Nanobody replacements at the surface of UPF0235 protein A2V69_00575

The surface this nanobody covers on the bacterial UPF0235 protein A2V69_00575 is mostly beta strand, with a short loop alongside. It offers a phenylalanine and several isoleucines for nonpolar contact, interspersed with charged and polar side chains.

Target sequence: MKIFVKAKPKARENKIEKIDESNFIVSVKAAPIKGKANEAIIESLAEYFHVGNSDIEIIRGHKSREKIIEINK

Starting nanobody: QVQLQESGGGLVQAGGSLRLSCAASGNLSSIWPMGWYRQAPGKERELVAGILSNGGTAYADSVKGRFTISRDNAKNTVYLQMNSLKPEDTAVYYCAVIAFLSRDDDSLYPYWGQGTQVTVSS

Backbone model:
């Protein structure tokens, strides 16, 4: 399934806020450099959905706070 | 507050085409992400096509190459051109706008349309 994610890099804590089944806010401590924020977002979503990191793919918005992400569950 | 007006659904034979439209109105001072979702009976709602504020698009694998999302920013309207329709495309199609209500809260508020039925007969 595909979801919309608003990313908040350089946050004080890692957290996921579910707005509804299709829309999430993902806060990560990682800075938005060298793909580190994206890696942290993938790891957080994988834990939240109880899947592997390879089951989470950023489809669009790699360099944006607005992302479309695939969740394979 | 944002209001969505959907149109273009209906009954079509397999292989046919439909064009869905979704006009967003209200207090829209920015260009926001928009998309089309669908829900078939007994299935979860799925993203069919999305378009980000910067124009980046994504499609469900099942519609890639057949469906095209586009947006007219001047009218705050998103379109879904559906070609080569199949019976499995039968669903209620929902438009969504993903609005940010407050910069300080960094909040996210999805606005949903009422849905429009698309029925593809064999």
């Amino acid at each position: 399934m595909k979801i919309f994610v608003k990313a908040k890099p350089k946050a004080r804590e890692n957290k996921i806020e579910k707005i509804d089944e299709s829309n999430f806010i993902v806060s990560v401590k990682a800075a938005p450099i060298k793909g580190k924020a994206n890696e942290a977002i993938i790891e957080s979503l994988a834990e939240y959905f109880h899947v592997g990191n390879s089951d989470i793919e950023i489809i669009r918005g790699h360099k944006s706070r607005e992302k479309i992400i695939e969740i394979n569950k | 507050q944002v209001q969505l007006q959907e149109s273009g659904g209906g009954l079509v034979q397999a292989g046919g085409s439909l064009r869905l439209s979704c006009a967003a109105s209200g207090n829209l001072s920015s260009i926001w992400p928009m998309g089309w979702y669908r829900q078939a009976p007994g299935k979860e709602r799925e993203l069919v096509a999305g378009i980000l504020s910067n124009g980046g698009t994504a499609y469900a694998d099942s519609v890639k190459g057949r469906f095209t999302i586009s947006r007219d920013n001047a009218k705050n309207t998103v379109y879904l051109q559906m070609n080569s329709l199949k019976p499995e495309d039968t669903a209620v199609y929902y438009c969504a706008v993903i609005a940010f209500l407050s910069r300080d809260d960094d909040s996210l508020y999805p606005y949903w349309g009422q849905g429009t039925q698309v029925t593809v007969s064999s």

All structures and rankings here are computed, and none is measured. Numbering runs sequentially along each chain, with no antibody scheme. Target residues are always labelled as such, and the rest belong to the binder. Each step modifies the best design so far and is compared with it, and replacements carry forward only when the variant ranks better.

1. G56T/D106S ranks far worse. Beforehand, Asp106 in CDR3 forms a salt bridge with target Lys6 and lies against target Lys8, while Gly56 in CDR2 grazes target Arg60. The variant cannot be placed with confidence. Removing a negative charge beside lysines is a plausible cause, though the threonine may contribute.

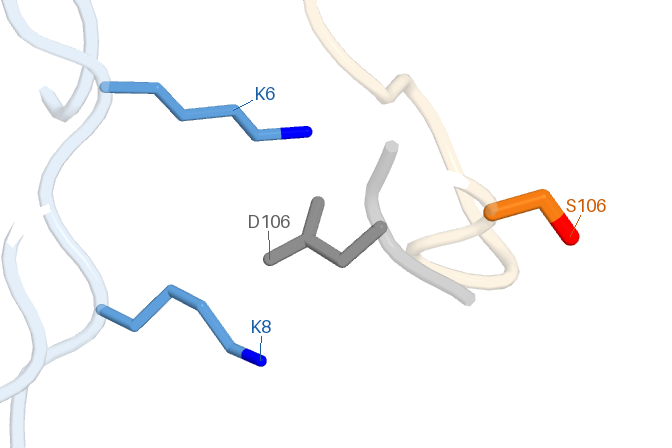
D106S near target Lys6 and Lys8, with the variant laid onto the earlier pose, the old side chain gray, the new one orange and target residues blue. The close-ups each come from a single predicted structure, whose polar contacts are dashed; the text goes by what most predictions agree on, which may be fewer bonds.

2. G50W/S53G also ranks far worse, leaving no reliable pose. In CDR2, glycine removes the Ser53 hydroxyl that hydrogen-bonds to target Glu66, and tryptophan adds a large ring where Gly50 just reaches target Ile68. Either the missing bond or crowding could be responsible.

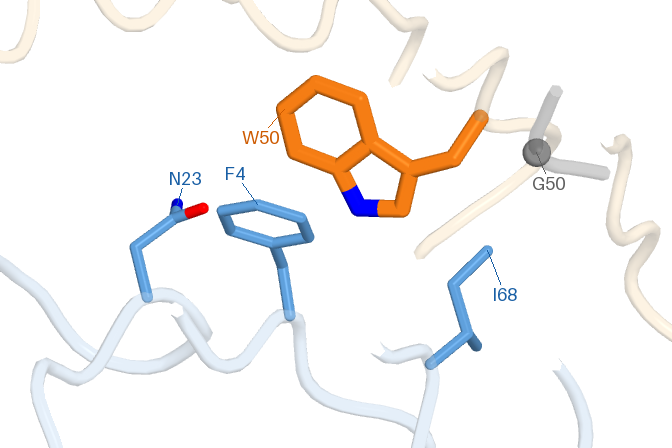
G50W with target Phe4, Asn23 and Ile68.

3. With D106Q/P110F, the design ranks worse. Glutamine cannot keep the salt bridge to target Lys6, and phenylalanine replaces a compact CDR3 proline resting on target Ile19. The resulting pose is too uncertain to show what either new side chain does.

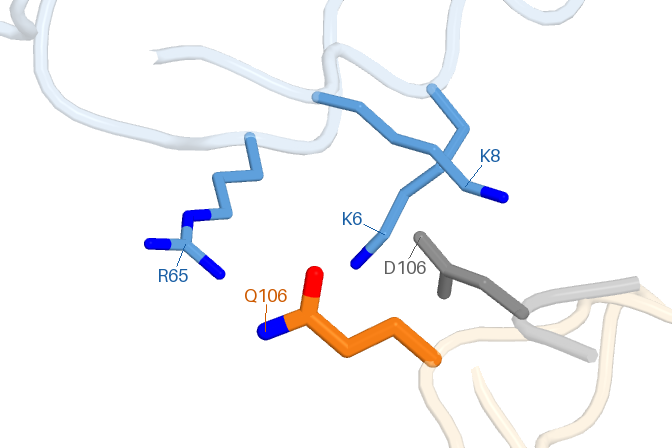
D106Q with target Lys6, Lys8 and Arg65.

4. G50T/L108M ranks about the same. Thr50 makes fuller contact with target Ile68. In CDR3, Met108 keeps the leucine's contacts with target Phe4, Ile19, Asn23 and Ile25 and extends to target Lys6 and Phe24, while Leu52 loses touch with target Glu66. The added contact brings no net gain.

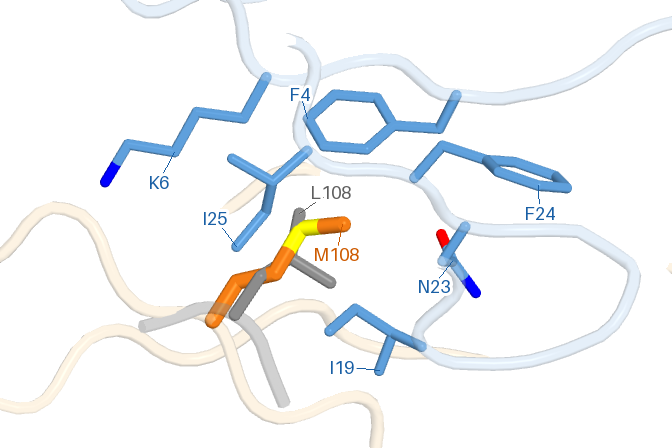
L108M among target Phe4, Lys6, Ile19, Asn23, Phe24 and Ile25.

5. L52F/L108V ranks far worse. Both leucines lie against target Phe4, with Leu52 of CDR2 also meeting target Arg60, Glu66 and Ile68. Enlarging one and shortening the other may spoil the fit around that ring, but there is no dependable pose to inspect.

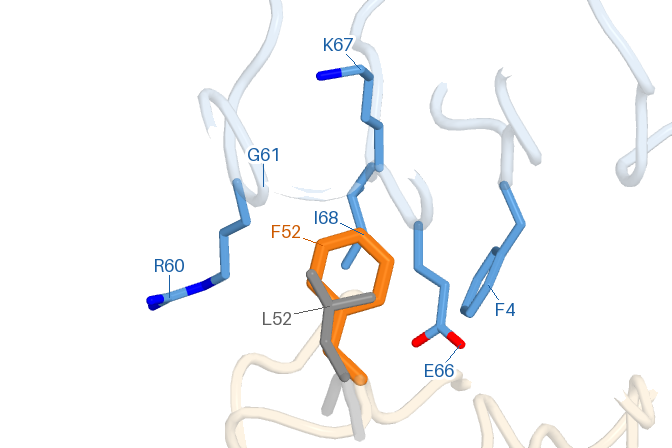
L52F with nearby target residues, including Phe4, Arg60, Glu66 and Ile68.

6. P33N ranks far better and is kept. In CDR1, Pro33 contacts target Phe4 and Glu66, whereas Asn33 stays on the ring and hydrogen-bonds to target Asn23. The pose shifts, bringing Trp32 against target Phe4, Val5 and Lys6. CDR2 gives up the Leu52 contact with target Arg60 and the backbone hydrogen bonds linking Ser53 to target Glu66 and Thr57 to target Arg60. This replacement alone produces the gain, probably through the new amide bond and the seating of the tryptophan.

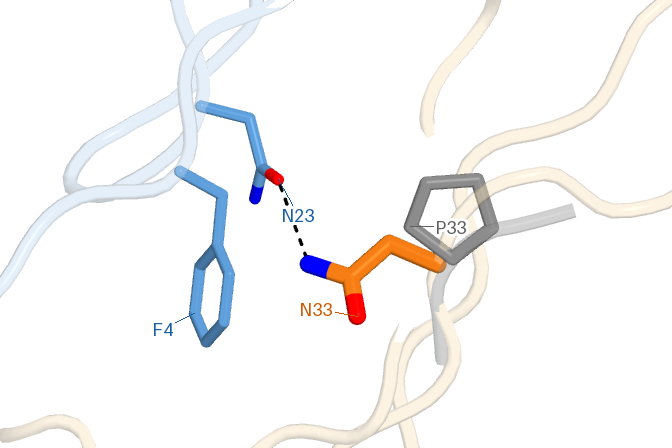
P33N with target Phe4 and Asn23, the old binder laid onto the new pose.

7. A58T/Y59S comes out ranking far worse. In CDR2, Thr58 meets target Lys2, Phe4 and Ile68 just as alanine does, and Ser59 retains the backbone hydrogen bond to target Lys2. The contacts do not explain the drop.

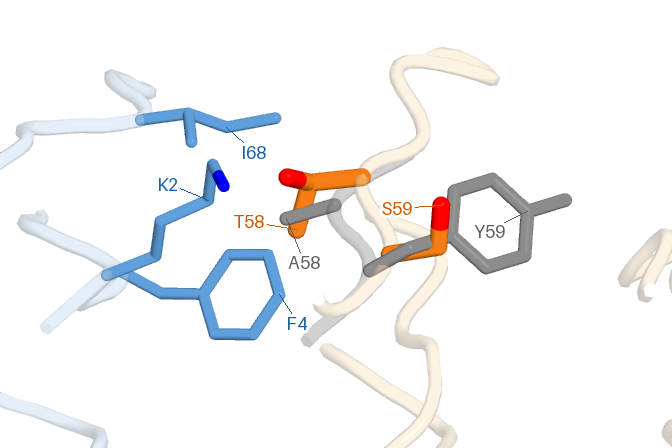
A58T/Y59S with target Lys2, Phe4 and Ile68.

8. N33Q/S53R ranks better, and both replacements carry forward. The longer Gln33 keeps the contact with target Phe4 and the hydrogen bond to target Asn23, and now also rests against that asparagine. Arg53 turns a hydrogen bond with target Glu66 into a salt bridge, despite approaching the like charge of target Lys6. Either change could supply the gain.

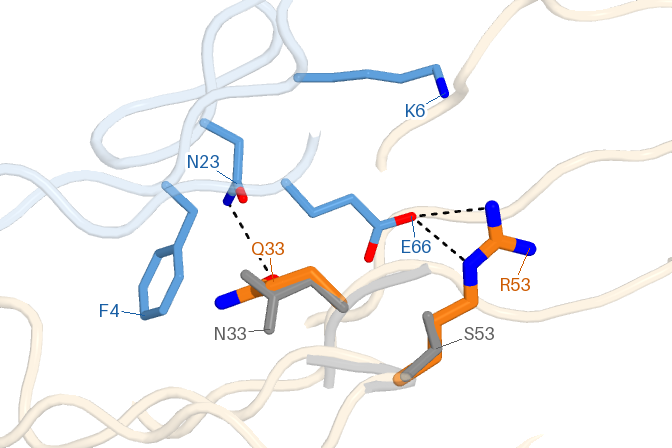
N33Q/S53R with target Phe4, Lys6, Asn23 and Glu66.

9. G56D/I98V ranks better and becomes the best design so far. Asp56, like glycine, only skims target Arg60 and Ile68, and Val98 in CDR3 keeps the isoleucine's contacts with target Ile19 and Asn23. Framework Trp112 loses contact with target Asp20. Attraction between Asp56 and target Arg60 might help, but the contacts offer no clear explanation.

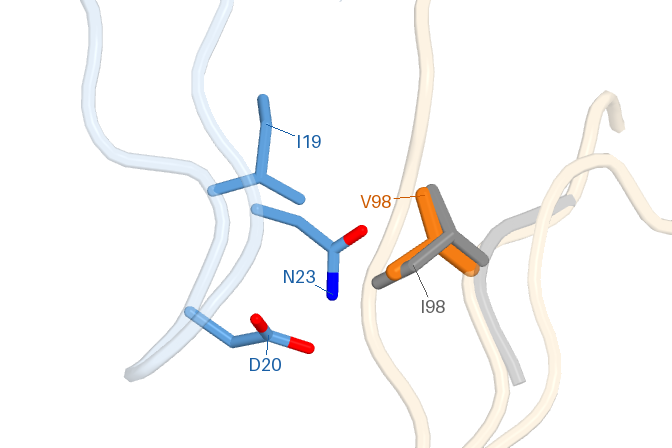
I98V with target Ile19, Asp20 and Asn23.

10. Y59V leaves the ranking essentially unchanged. The backbone hydrogen bond from position 59 to target Lys2 disappears, while Asp56 settles against target Arg60. The changes may offset each other, or that bond may matter little.

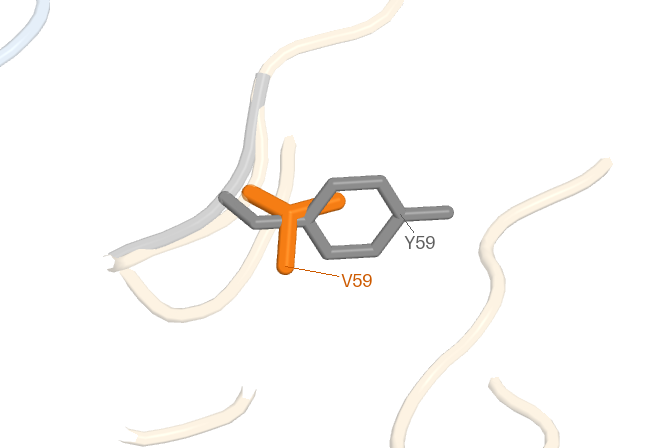
Y59V, with no target residue close enough to be drawn.

11. W32F/G50K ranks far worse and yields no trustworthy pose. Trp32 spans target Phe4, Val5, Lys6, Asn23 and Glu66, hydrogen-bonding to the last. Phenylalanine is smaller and lacks the indole NH. Lysine, meanwhile, adds bulk and charge where Gly50 sits near target Phe4, so both replacements are suspects.

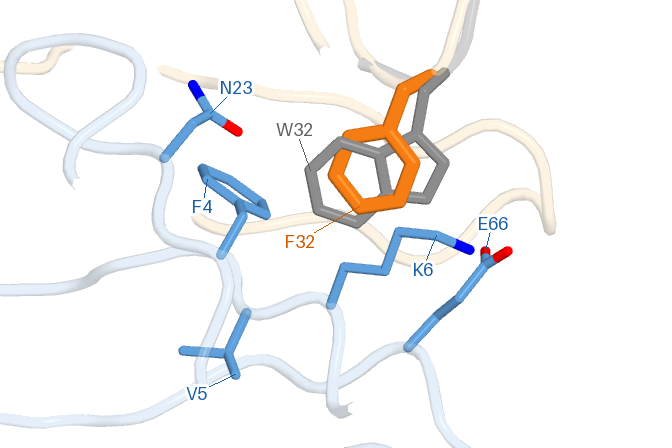
W32F with target Phe4, Val5, Lys6, Asn23 and Glu66, the variant laid onto the earlier pose.

12. The A58Y/L108Y variant ranks far worse. Tyr58 keeps the alanine's partners, and Tyr108 reaches target Ile19 as well as target Ile25, the leucine's remaining contact. Elsewhere, Trp32 loses its hydrogen bond to target Glu66 and Gln33 disengages from target Asn23. The larger rings may be nudging CDR1 out of position.

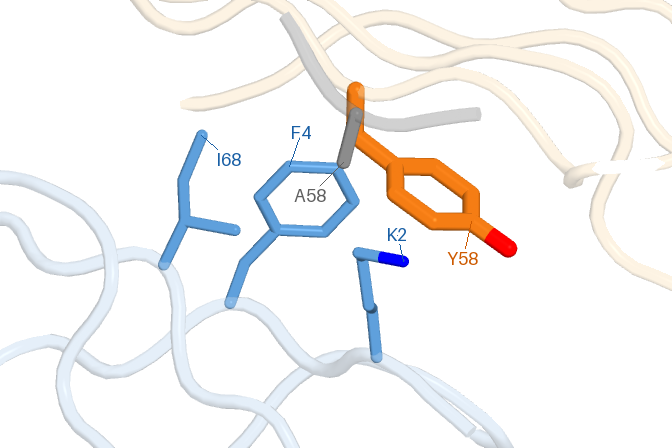
A58Y with target Lys2, Phe4 and Ile68.

13. N54Y/L108Q likewise ranks far worse. Position 54 in CDR2 hardly meets target Glu66 with either side chain. Gln108 trades the leucine's contact with target Ile25 for glancing approaches to target Lys6, Ile19 and Ile25. Leu52 also leaves target Glu66, although Asp56 gains target Arg60. A polar amide probably suits the isoleucines poorly, but its effect is not isolated.

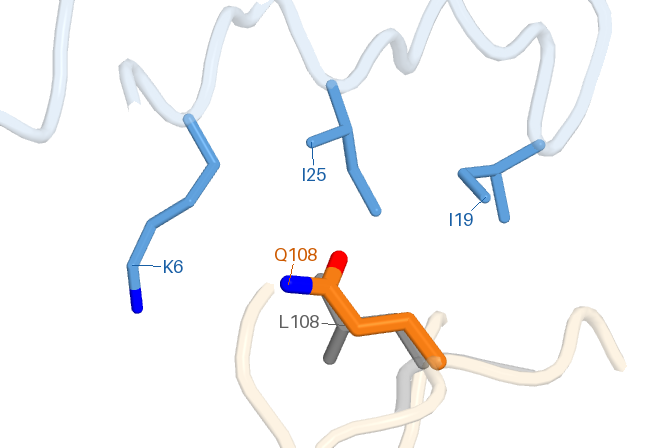
L108Q with target Lys6, Ile19 and Ile25.

14. After L52M/P110H, the design ranks far worse. Met52 adds target Ile68, Arg53 fits closer against target Glu66, and His110 exchanges the proline's contact with target Ile19 for a hydrogen bond to target Asp20. However, Trp32 loses its hydrogen bond, and target Glu21 loses both its salt bridge with framework Arg45 and its contact with Trp112. These losses seem to outweigh the additions.

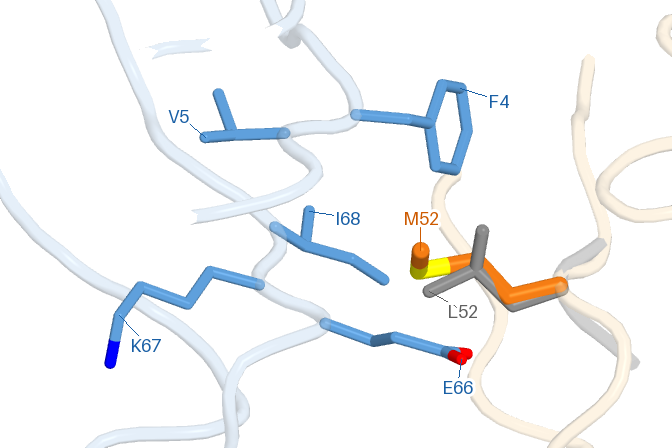
L52M with target Phe4, Val5, Glu66, Lys67 and Ile68.

15. W32D/D56I ranks worse. Asp32 forms a salt bridge with target Lys6, but gives up the indole's broad coverage and sits near the like charge of target Glu66, whose salt bridge with Arg53 is lost. Ile56 engages target Arg60 and Ile68, framework Leu47 moves from target Phe4 to target Ser22, and Ala58 loses target Lys2. The new charge pair appears to be poor compensation.

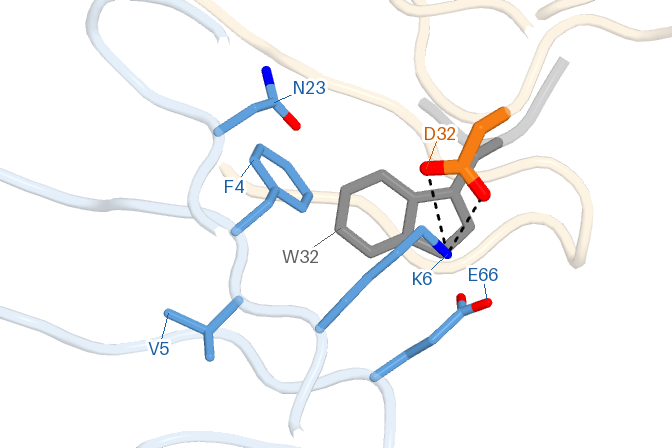
W32D with target Phe4, Val5, Lys6, Asn23 and Glu66.

16. V98H/D106V also ranks worse. His98 leaves target Ile19 and hydrogen-bonds to target Asp20 and Asn23, while Trp32 and Gln33 both lose that asparagine. Position 106 stays marginal near target Lys8. Histidine may be taking a partner that CDR1 uses better.

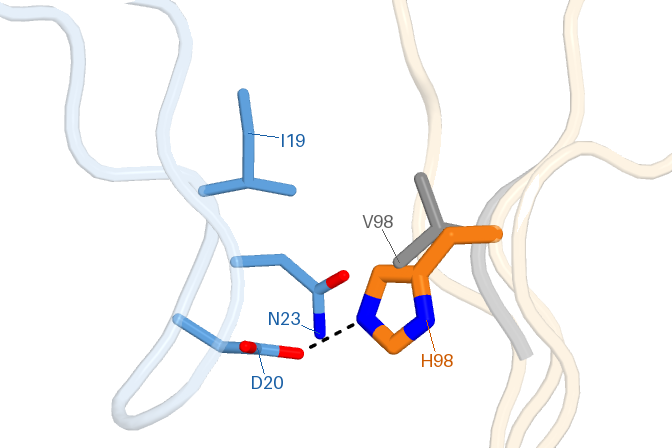
V98H with target Ile19, Asp20 and Asn23.

17. I51V/L108I ranks about level with the best design so far. Position 51 in CDR2 only brushes target Phe4 either way, and position 108 switches from target Ile25 to target Ile19. One aliphatic contact seems to stand in for another.

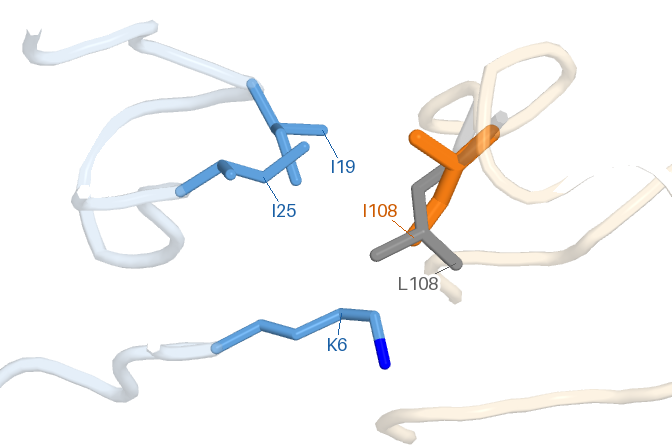
L108I with target Lys6, Ile19 and Ile25.

The best design overall comes from step 9. It carries P33Q/S53R/G56D/I98V, ranks far better than the start and has a confidently predicted interface.

Final nanobody: QVQLQESGGGLVQAGGSLRLSCAASGNLSSIWQMGWYRQAPGKERELVAGILRNGDTAYADSVKGRFTISRDNAKNTVYLQMNSLKPEDTAVYYCAVVAFLSRDDDSLYPYWGQGTQVTVSS

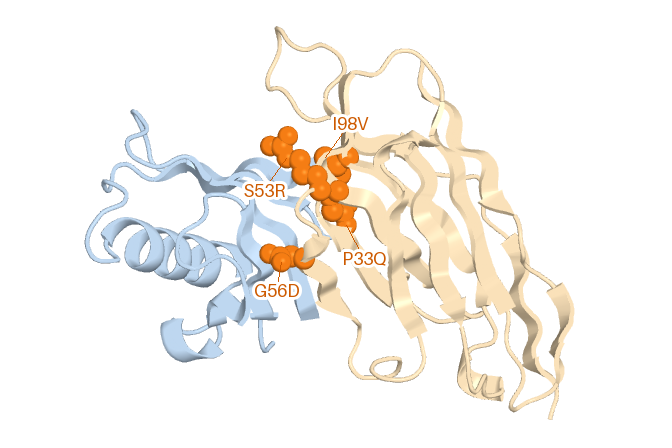
The whole final complex, with the target pale blue, the binder pale orange and side chains that differ from the start as orange spheres.

The predictions favor a binder that surrounds target Phe4 while satisfying target Asn23 and Glu66. The clearest evidence is for an amide at position 33 that hydrogen-bonds to target Asn23. The favored arrangement also has a broad, hydrogen-bonding tryptophan at 32 and an arginine at 53 paired with target Glu66.

Modest nonpolar side chains fill in around them: Leu47, Leu52 and Ala58 on target Phe4, Val98 and Pro110 on target Ile19, and Leu108 on target Ile25. Methionine and isoleucine appear tolerated at 108. The framework adds polar contacts, pairing Tyr37 with target Ser22, Arg45 with target Glu21 and Asp61 with target Lys2.

The predictions disfavor variants that replace Trp32, Leu52 or Pro110, put a large residue at 50, enlarge Ala58, or place valine, tyrosine or glutamine at 108, although all of that evidence comes from paired replacements. They also disfavor designs that gain a hydrogen bond or salt bridge at the expense of the contacts made by Trp32 and Gln33.